Editing an antibody Fv against TPR repeat-containing protein 04 of Orientia tsutsugamushi

The target, TPR repeat-containing protein 04 or a domain of it, had this sequence: MLTDKYFNKGNSFFKLRKYQEAIKNYDVAIKCNPDSAEAYMNKGASLNELGRQQEAMESCNMAIKYDSDNVCAYQLANELAKKLKKSNLRIIN

The starting antibody Fv was: VH: QVQLVQSGAEVKKPGASVKVSCKAFGYTFTKYAIHWVRQAPGQGLEWVGWIIPKFGLSKYAQKFQGRVTMTRDTSISTAYMELSRLRSDDTAVYYCARKVIILRHRLLDVWGQGTMVTVSS VL: DIQMTQSPSSVSASVGDRVTIACRASQDIRNRLNWYQQRPGKAPQLLIYAASSLYSGVPSRFSGSGSGTDFTLTINSLQPEDFATYYCQQERIAPPTFGGGTKLEIK

In silico complex, binder last:
Amino acid sequence: MLTDKYFNKGNSFFKLRKYQEAIKNYDVAIKCNPDSAEAYMNKGASLNELGRQQEAMESCNMAIKYDSDNVCAYQLANELAKKLKKSNLRIIN
Amino acid sequence: QVQLVQSGAEVKKPGASVKVSCKAFGYTFTKYAIHWVRQAPGQGLEWVGWIIPKFGLSKYAQKFQGRVTMTRDTSISTAYMELSRLRSDDTAVYYCARKVIILRHRLLDVWGQGTMVTVSS
Amino acid sequence: DIQMTQSPSSVSASVGDRVTIACRASQDIRNRLNWYQQRPGKAPQLLIYAASSLYSGVPSRFSGSGSGTDFTLTINSLQPEDFATYYCQQERIAPPTFGGGTKLEIK
Repeated sequence: MLTDKYFNKGNSFFKLRKYQEAIKNYDVAIKCNPDSAEAYMNKGASLNELGRQQEAMESCNMAIKYDSDNVCAYQLANELAKKLKKSNLRIIN
Repeated sequence: QVQLVQSGAEVKKPGASVKVSCKAFGYTFTKYAIHWVRQAPGQGLEWVGWIIPKFGLSKYAQKFQGRVTMTRDTSISTAYMELSRLRSDDTAVYYCARKVIILRHRLLDVWGQGTMVTVSS
Repeated sequence: DIQMTQSPSSVSASVGDRVTIACRASQDIRNRLNWYQQRPGKAPQLLIYAASSLYSGVPSRFSGSGSGTDFTLTINSLQPEDFATYYCQQERIAPPTFGGGTKLEIK
């Protein structure tokens, strides 16, 4: 119940492109239900939109932990891995 | 119409292998995981494993580890399950099913018609 | 793995009857329980998800309840097409596991 409320509120902020507010609500949903793969997934997507790729990857990994066949989580993790690889190359150079 | 259509019945001898196909219609094949579930005659449902067609990534139930391989061909929207070193207790109907998420809940919403695999000497 | 225990294993009933089927999980699965119907010779079909939410197109005579470890499926005013085997399945903790089934037979 509470998990659904805050998850849905996070989704509403996500649709409005208010990603920090979305993350705040997904974090409340996770606190209420720590094995909510969907909340971790959408938090990861929000973090990616904010350019916080390492945090987004950590959130994706939690989504995969709790829903090991989540296609969207693997898709986002692959996109993040590419971004982090490019960022690491630029930092080294 | 979302549909999963499976290959026809197979009769095999012990020690052989079988490869069952599952063709998807009416949706984007690479968007959802496919689960494989079997049912021995007169018995309940037993999870075999899943595949993520987009990446070819799979996971198997412990009892099938080393004997089952799940693959796919995304160009024809088809998933495959191959079971090797067949035994008589592998005789079952093998189902593929699409996993979806509705309001944060995971479920198998569309099932193939099933493929009977009979293993007998 | 989470064990799912269904009872009874079979039940005989008449058209128009009300039937209740039980499912018990070996540990807390919150509301993460699905119910499937399998008619003779057919593939399973999803009826209920999240313990009590009816899947699209499922008649309102089906209802589900429970949370934690104890769940029930109720069929009000049985119809001829309802004579089938019913399976619960948990989706909280991998791997997904099914109950042993409850066969609903015509009396």

Binder residues are marked HC for heavy chain or LC for light chain, and unmarked residues belong to the target. Numbering runs sequentially along each chain, not by an antibody scheme. All structures and binding changes here were computed, not measured.

The site was rich in acidic side chains. At the start, a target loop offered Asp67 and Asp69 to HC Lys99, with HC His35 and HC Arg106 adding polar contacts. Hydrophobic residues of CDR-H2 rested against Val71, Tyr74 and Gln75. CDR-H3 also reached Asp4, Phe7 and Glu38, while light-chain arginines met Asn33 and Asp35.

The first variant combined HC H35A, HC L57H and LC R30K. HC His35 had hydrogen-bonded to Asp69, HC Leu57 had lain against Tyr74, and LC Arg30 had engaged Asn33 and Asp35. Predicted affinity decreased sharply, and the starting design remained the running best. The variant could not be placed reliably on the target. Losing the bond to Asp69 may have mattered, but the effects of the edits could not be separated.

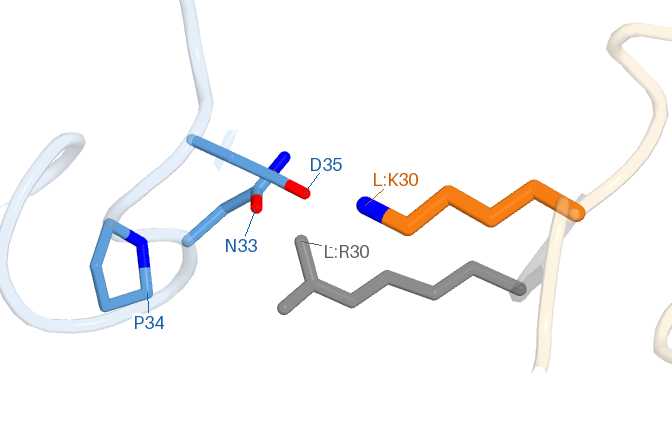
LC R30K is shown near Asn33, Pro34 and Asp35, with the old side chain gray, the new one orange and target residues blue. Each close-up shows one of several predicted models, with close polar atoms joined by dashes; only those that persist from model to model count as bonds in the text.

Next came HC R104I in CDR-H3, where the arginine had touched Asp4, Phe7 and Glu38 and formed a salt bridge with Asp4. The edit was predicted to improve binding and entered the running best. Isoleucine settled against Thr3 and Phe7, HC Leu103 gained contact with Asp4 and Phe7, and HC His105 hydrogen-bonded to Asp4, although HC Trp50 lost its bond to Ser68. A compact hydrophobic side chain probably suited the ring of Phe7 better, leaving Asp4 to its neighbors.

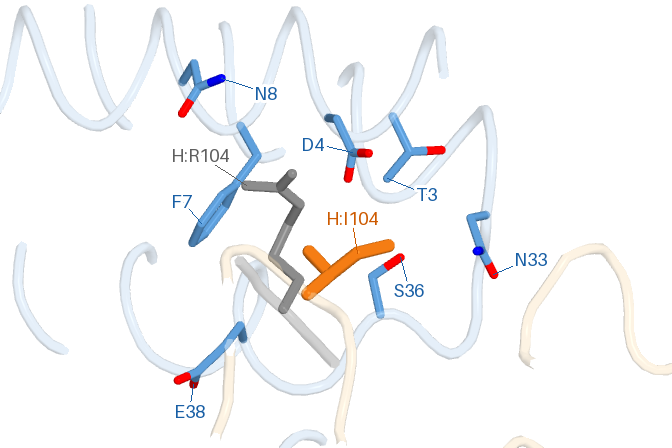
HC R104I is shown with Thr3, Asp4, Phe7 and Glu38.

LC R30L and LC R92T replaced arginines that both formed salt bridges with Asp35, the former also bonding to Asn33. The calculation disfavored the pair, and it was dropped. Leucine still touched Asn33, threonine only grazed Tyr66, and HC Arg106 gained a hydrogen bond to the Asp35 backbone. That apparently could not replace the positive charge withdrawn from around the carboxylate.

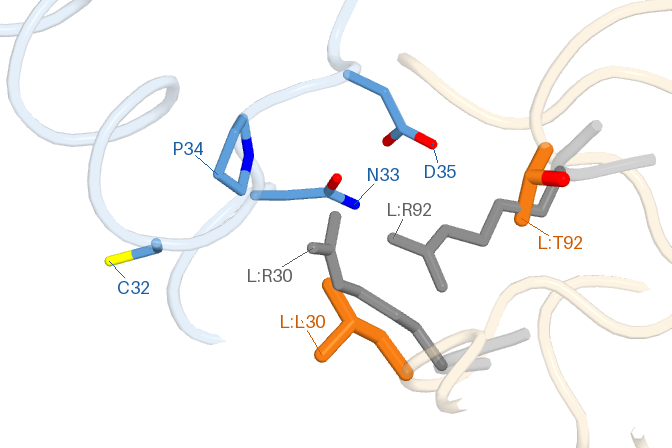
LC R30L and LC R92T appear beside Cys32, Asn33, Pro34 and Asp35.

LC R32Y changed another arginine paired with Asp35. Predicted affinity was essentially unchanged, so the running best kept arginine. The tyrosine hydrogen-bonded to Asn33, while HC His105 lost its bond to Asp4. This salt bridge seemed replaceable, perhaps because LC Arg30 and LC Arg92 remained nearby.

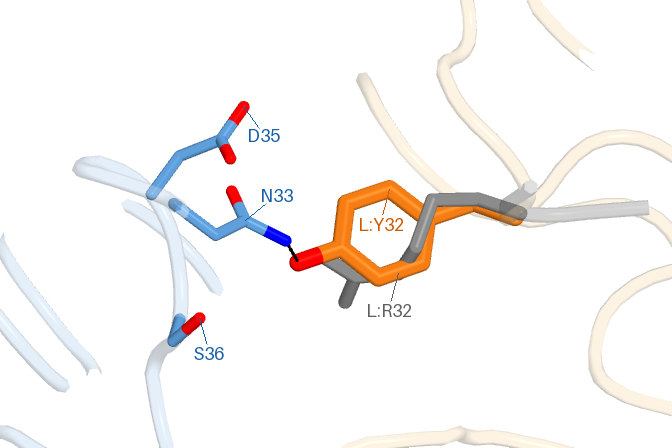
LC R32Y is shown with Asn33, Asp35 and Ser36.

The next variant paired the reversion HC I104R with LC E91Y. The isoleucine had contacted Thr3 and Phe7, whereas the glutamate had no lasting target contact. The result was expected to be a weaker binder and was set aside. Arginine regained its salt bridge with Asp4, but HC Leu103 lost contact with Asp4 and Phe7, and HC Ile101 with Glu38. LC Tyr91 found no steady partner. Poorer packing around Phe7 was a likely cause, though the light-chain edit may have contributed.

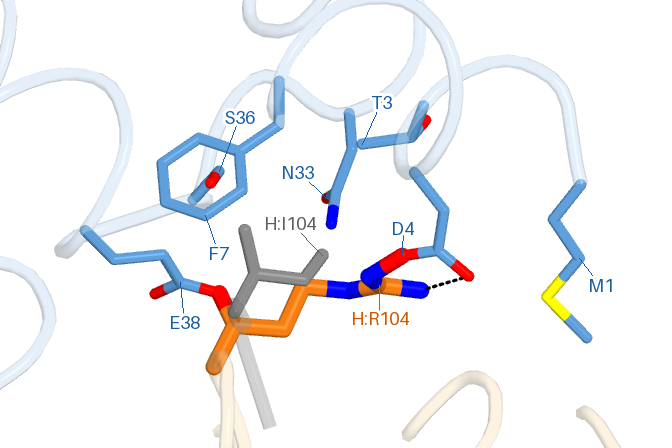
HC I104R appears among Thr3, Asp4, Phe7 and Glu38.

HC K31E and HC W50Y altered a lysine that brushed Val71 and a tryptophan lying against Ser68 and Asp69. Together they were predicted to destabilize the complex, and neither was kept. Tyrosine retained those contacts and added hydrogen bonds to Ser68, while glutamate only skimmed Val71 and Gln75. The contacts did not readily explain the loss. A smaller ring, or added negative charge near an acidic site, might have been responsible.

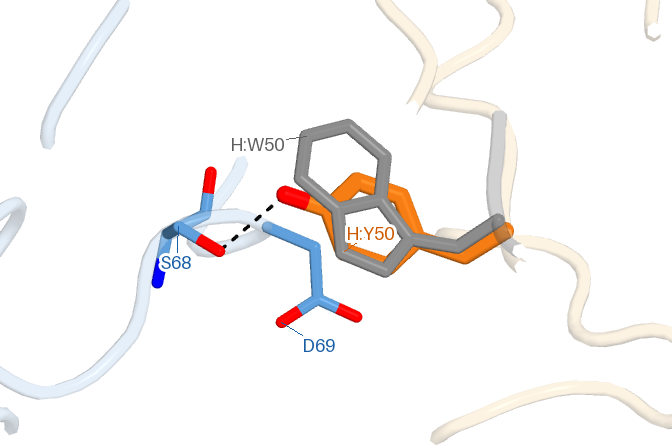
HC W50Y is shown beside Ser68 and Asp69.

HC Y32H replaced a CDR-H1 tyrosine in marginal contact with Val71. The calculation was indifferent, and the running best stood. Histidine touched Val71 just as lightly, suggesting that neither ring contributed much directly.

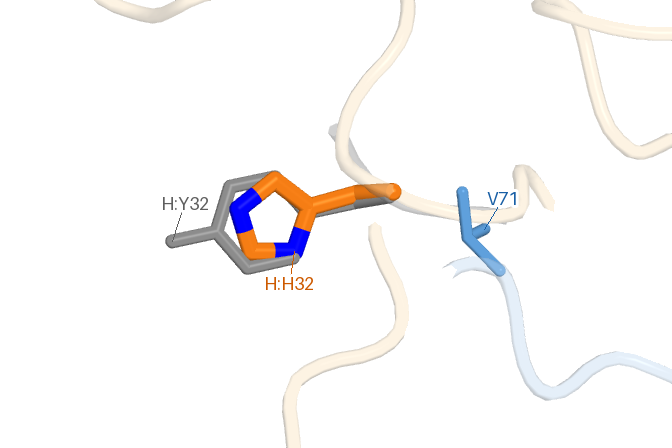
HC Y32H is shown next to Val71.

HC Y32R, HC K99Y and LC R92G were then tried together. HC Tyr32 had grazed Val71, HC Lys99 had formed salt bridges with Asp67 and Asp69, and LC Arg92 had paired with Asp35. The combination was predicted to impair binding severely and was discarded. No dependable bound structure emerged. Stripping charge partners from both acidic loops was a plausible cause, although no single edit could be blamed.

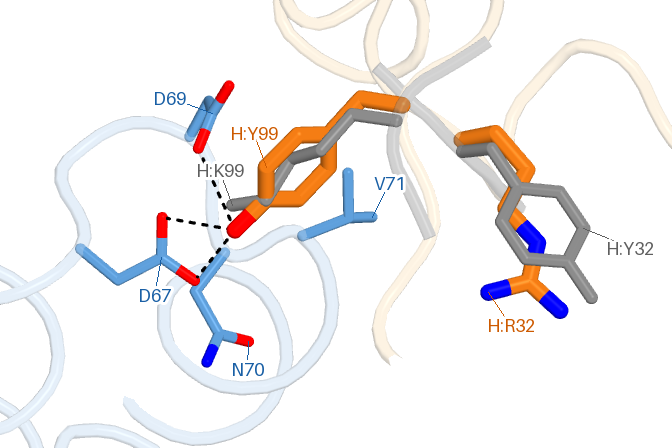
HC K99Y and HC Y32R appear with Asp67, Asp69, Asn70 and Val71.

HC K99N changed only the lysine that bridged Asp67 and Asp69. Predicted affinity fell steeply, so lysine stayed. The binding geometry became too uncertain to assign new contacts. Asparagine is polar but short and neutral, which suggested that these carboxylates needed the charge of lysine, its reach, or both.

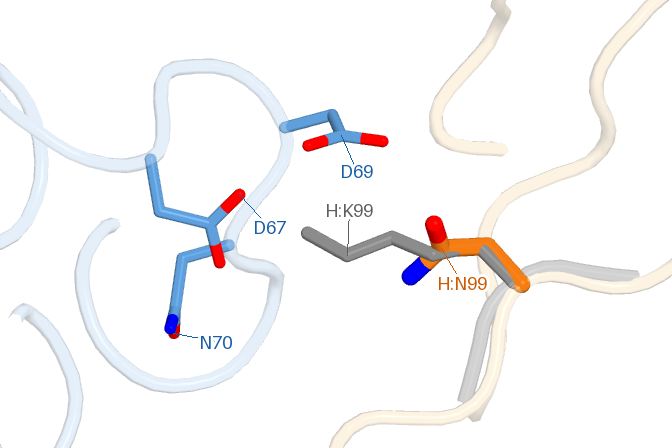
HC K99N is overlaid on the earlier design's pose, near Asp67, Asp69 and Asn70.

LC R92Y exchanged the CDR-L3 arginine salt-bridged to Asp35. This variant was expected to bind more weakly and was not carried forward. Tyrosine lay against Asp35 and hydrogen-bonded to it, but LC Arg30 and LC Arg32 also lost their salt bridges there. A neutral hydrogen bond seemed a poor substitute for that charged network.

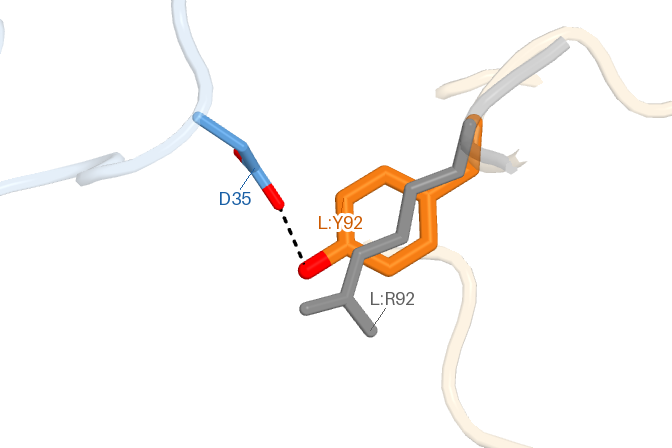
LC R92Y is shown with Asp35.

HC A33S and HC L103N changed an alanine resting on Asp69 and a leucine touching Asp4 and Phe7. Predicted affinity increased, and both edits joined the running best. Serine kept the Asp69 contact and added a hydrogen bond, while asparagine stayed against Phe7. Elsewhere HC Ile104 reached Glu38, HC Arg106 lost a bond to the Tyr66 backbone, and LC Arg32 lost its salt bridge. A small hydroxyl donor beside a carboxylate offered a reasonable explanation, but neither edit was tested alone.

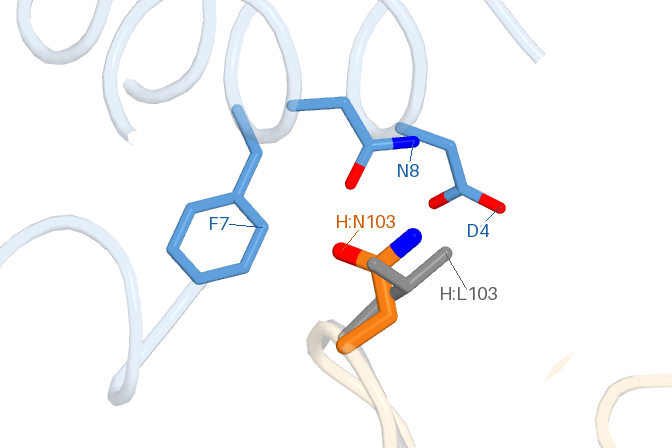
HC L103N appears beside Asp4, Phe7 and Asn8.

The following variant carried HC S33A, HC F55Y and LC R30Y. The serine had bonded to Asp69, the phenylalanine had leaned on Tyr74 and Gln75, and the arginine had touched Asn33 and paired with Asp35. The set was disfavored by the calculation and left behind. HC Tyr55 kept Tyr74 and traded Gln75 for a hydrogen bond to Asn78. HC Ala33 and LC Tyr30 merely touched Asp69 and Asn33, respectively. The lost polar bonds to the aspartates may have outweighed the new one.

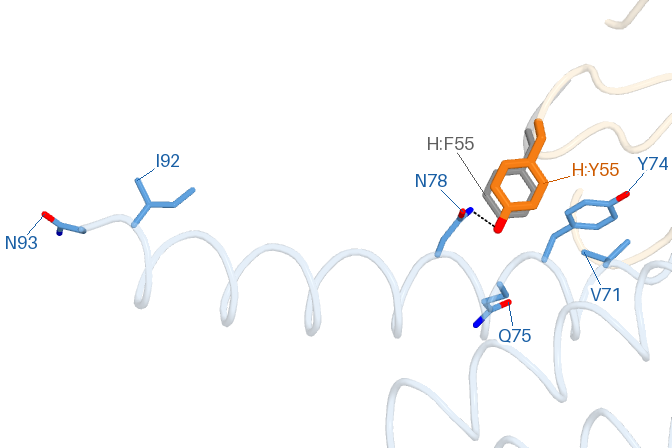
HC F55Y is shown with Val71, Tyr74, Gln75 and Asn78.

HC W50L and HC K59Q both lay in CDR-H2, where the tryptophan had covered Ser68 and Asp69 and the lysine had scarcely reached Ser68. They were predicted to impair binding, leaving the running best as it was. Glutamine hydrogen-bonded to Ser68, but leucine touched only Asp69, and HC Ile52 lost contact with Val71. As in the HC W50Y variant, new bonds to Ser68 were not enough, hinting that the broad indole ring mattered. Both variants, however, carried a second edit.

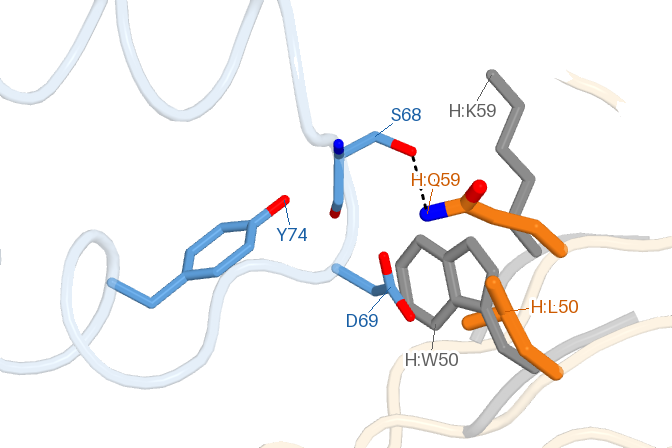
HC W50L and HC K59Q appear with Ser68, Asp69 and Tyr74.

HC H105R, HC L108F and LC R32Y came next. HC His105 had hydrogen-bonded to Asp4, HC Leu108 had no persistent target contact, and LC Arg32 by now only brushed Asn33, Asp35 and Ser36. The edits were predicted to stabilize the complex, and all passed into the running best. HC Arg105 formed a salt bridge with Asp4, LC Tyr32 hydrogen-bonded to Asn33, and HC Arg106 recovered its bond to the Tyr66 backbone. HC Phe108 made no steady contact. The new charge pair was a plausible contributor, and LC R32Y no longer cost a salt bridge, but the credit could not be divided.

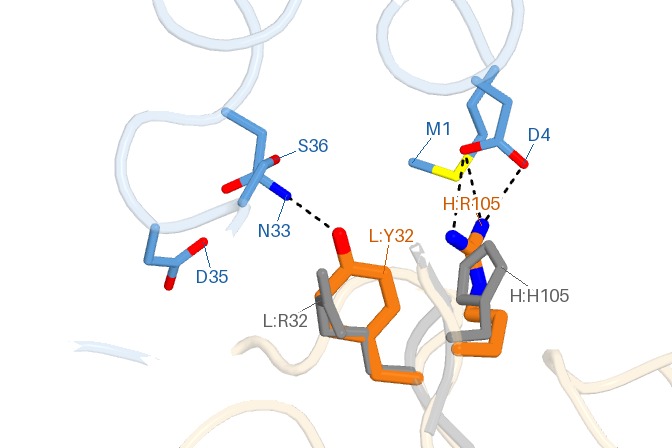
LC R32Y and HC H105R are shown with Asp4, Asn33, Asp35 and Ser36.

HC K54A shortened a lysine lying against Gln75. Predicted binding stayed about level, and the edit was not adopted. Alanine had no lasting contact with the target, so the lysine's contact probably added little.

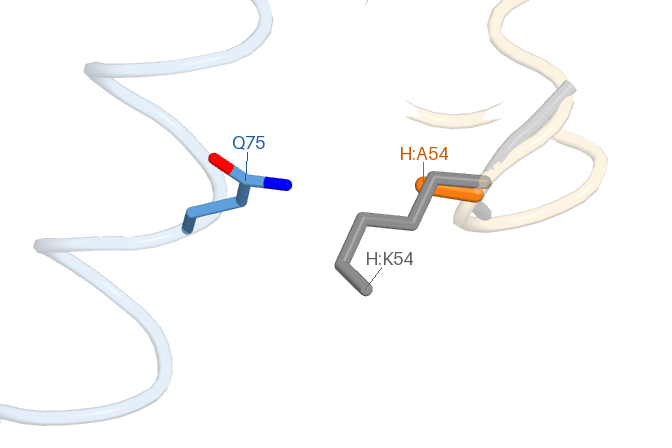
HC K54A is shown beside Gln75.

HC K99N was then tried in the updated running best, where the lysine still paired with Asp67 and Asp69. The calculation again strongly disfavored it, and lysine was retained. No trustworthy complex could be modelled, suggesting that the intervening gains could not compensate for this loss.

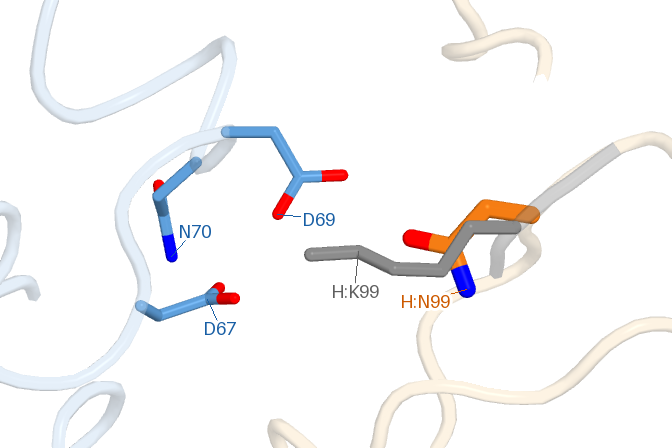
HC K99N is superimposed on the earlier design's pose, with Asp67, Asp69 and Asn70.

The best design overall carried HC A33S, HC L103N, HC R104I, HC H105R, HC L108F and LC R32Y. Its interface was modelled with confidence, and it was expected to be a much stronger binder than the start. Its sequence was: VH: QVQLVQSGAEVKKPGASVKVSCKAFGYTFTKYSIHWVRQAPGQGLEWVGWIIPKFGLSKYAQKFQGRVTMTRDTSISTAYMELSRLRSDDTAVYYCARKVIINIRRLFDVWGQGTMVTVSS VL: DIQMTQSPSSVSASVGDRVTIACRASQDIRNYLNWYQQRPGKAPQLLIYAASSLYSGVPSRFSGSGSGTDFTLTINSLQPEDFATYYCQQERIAPPTFGGGTKLEIK

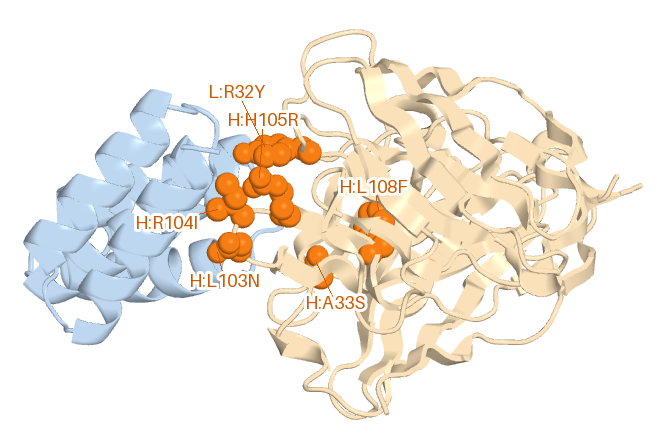
The whole final complex is shown with the target pale blue, the binder pale orange and side chains that differ from the start as orange spheres.

Taken together, the predictions favored a binder that met this target's aspartates with well-placed positive charges and hydrogen-bond donors. The clearest requirement was HC Lys99 at Asp67 and Asp69, accompanied by HC Ser33, HC His35 and HC Arg106. LC Arg92 was preferred at Asp35, while HC Arg105 paired with Asp4 and LC Arg30 and LC Tyr32 bonded to Asn33. Beside Phe7, however, hydrophobic HC Ile104 was favored over arginine. The best design also kept HC Trp50 over Ser68 and Asp69, and nonpolar HC Ile52, HC Phe55 and HC Leu57 around Tyr74, though none of these was tested alone. HC positions 32 and 54 tolerated the single edits tried. The predictions argued against neutralizing HC Lys99 or LC Arg92 and, more tentatively, against giving up LC Arg30 or shrinking HC Trp50, even when new hydrogen bonds came in exchange.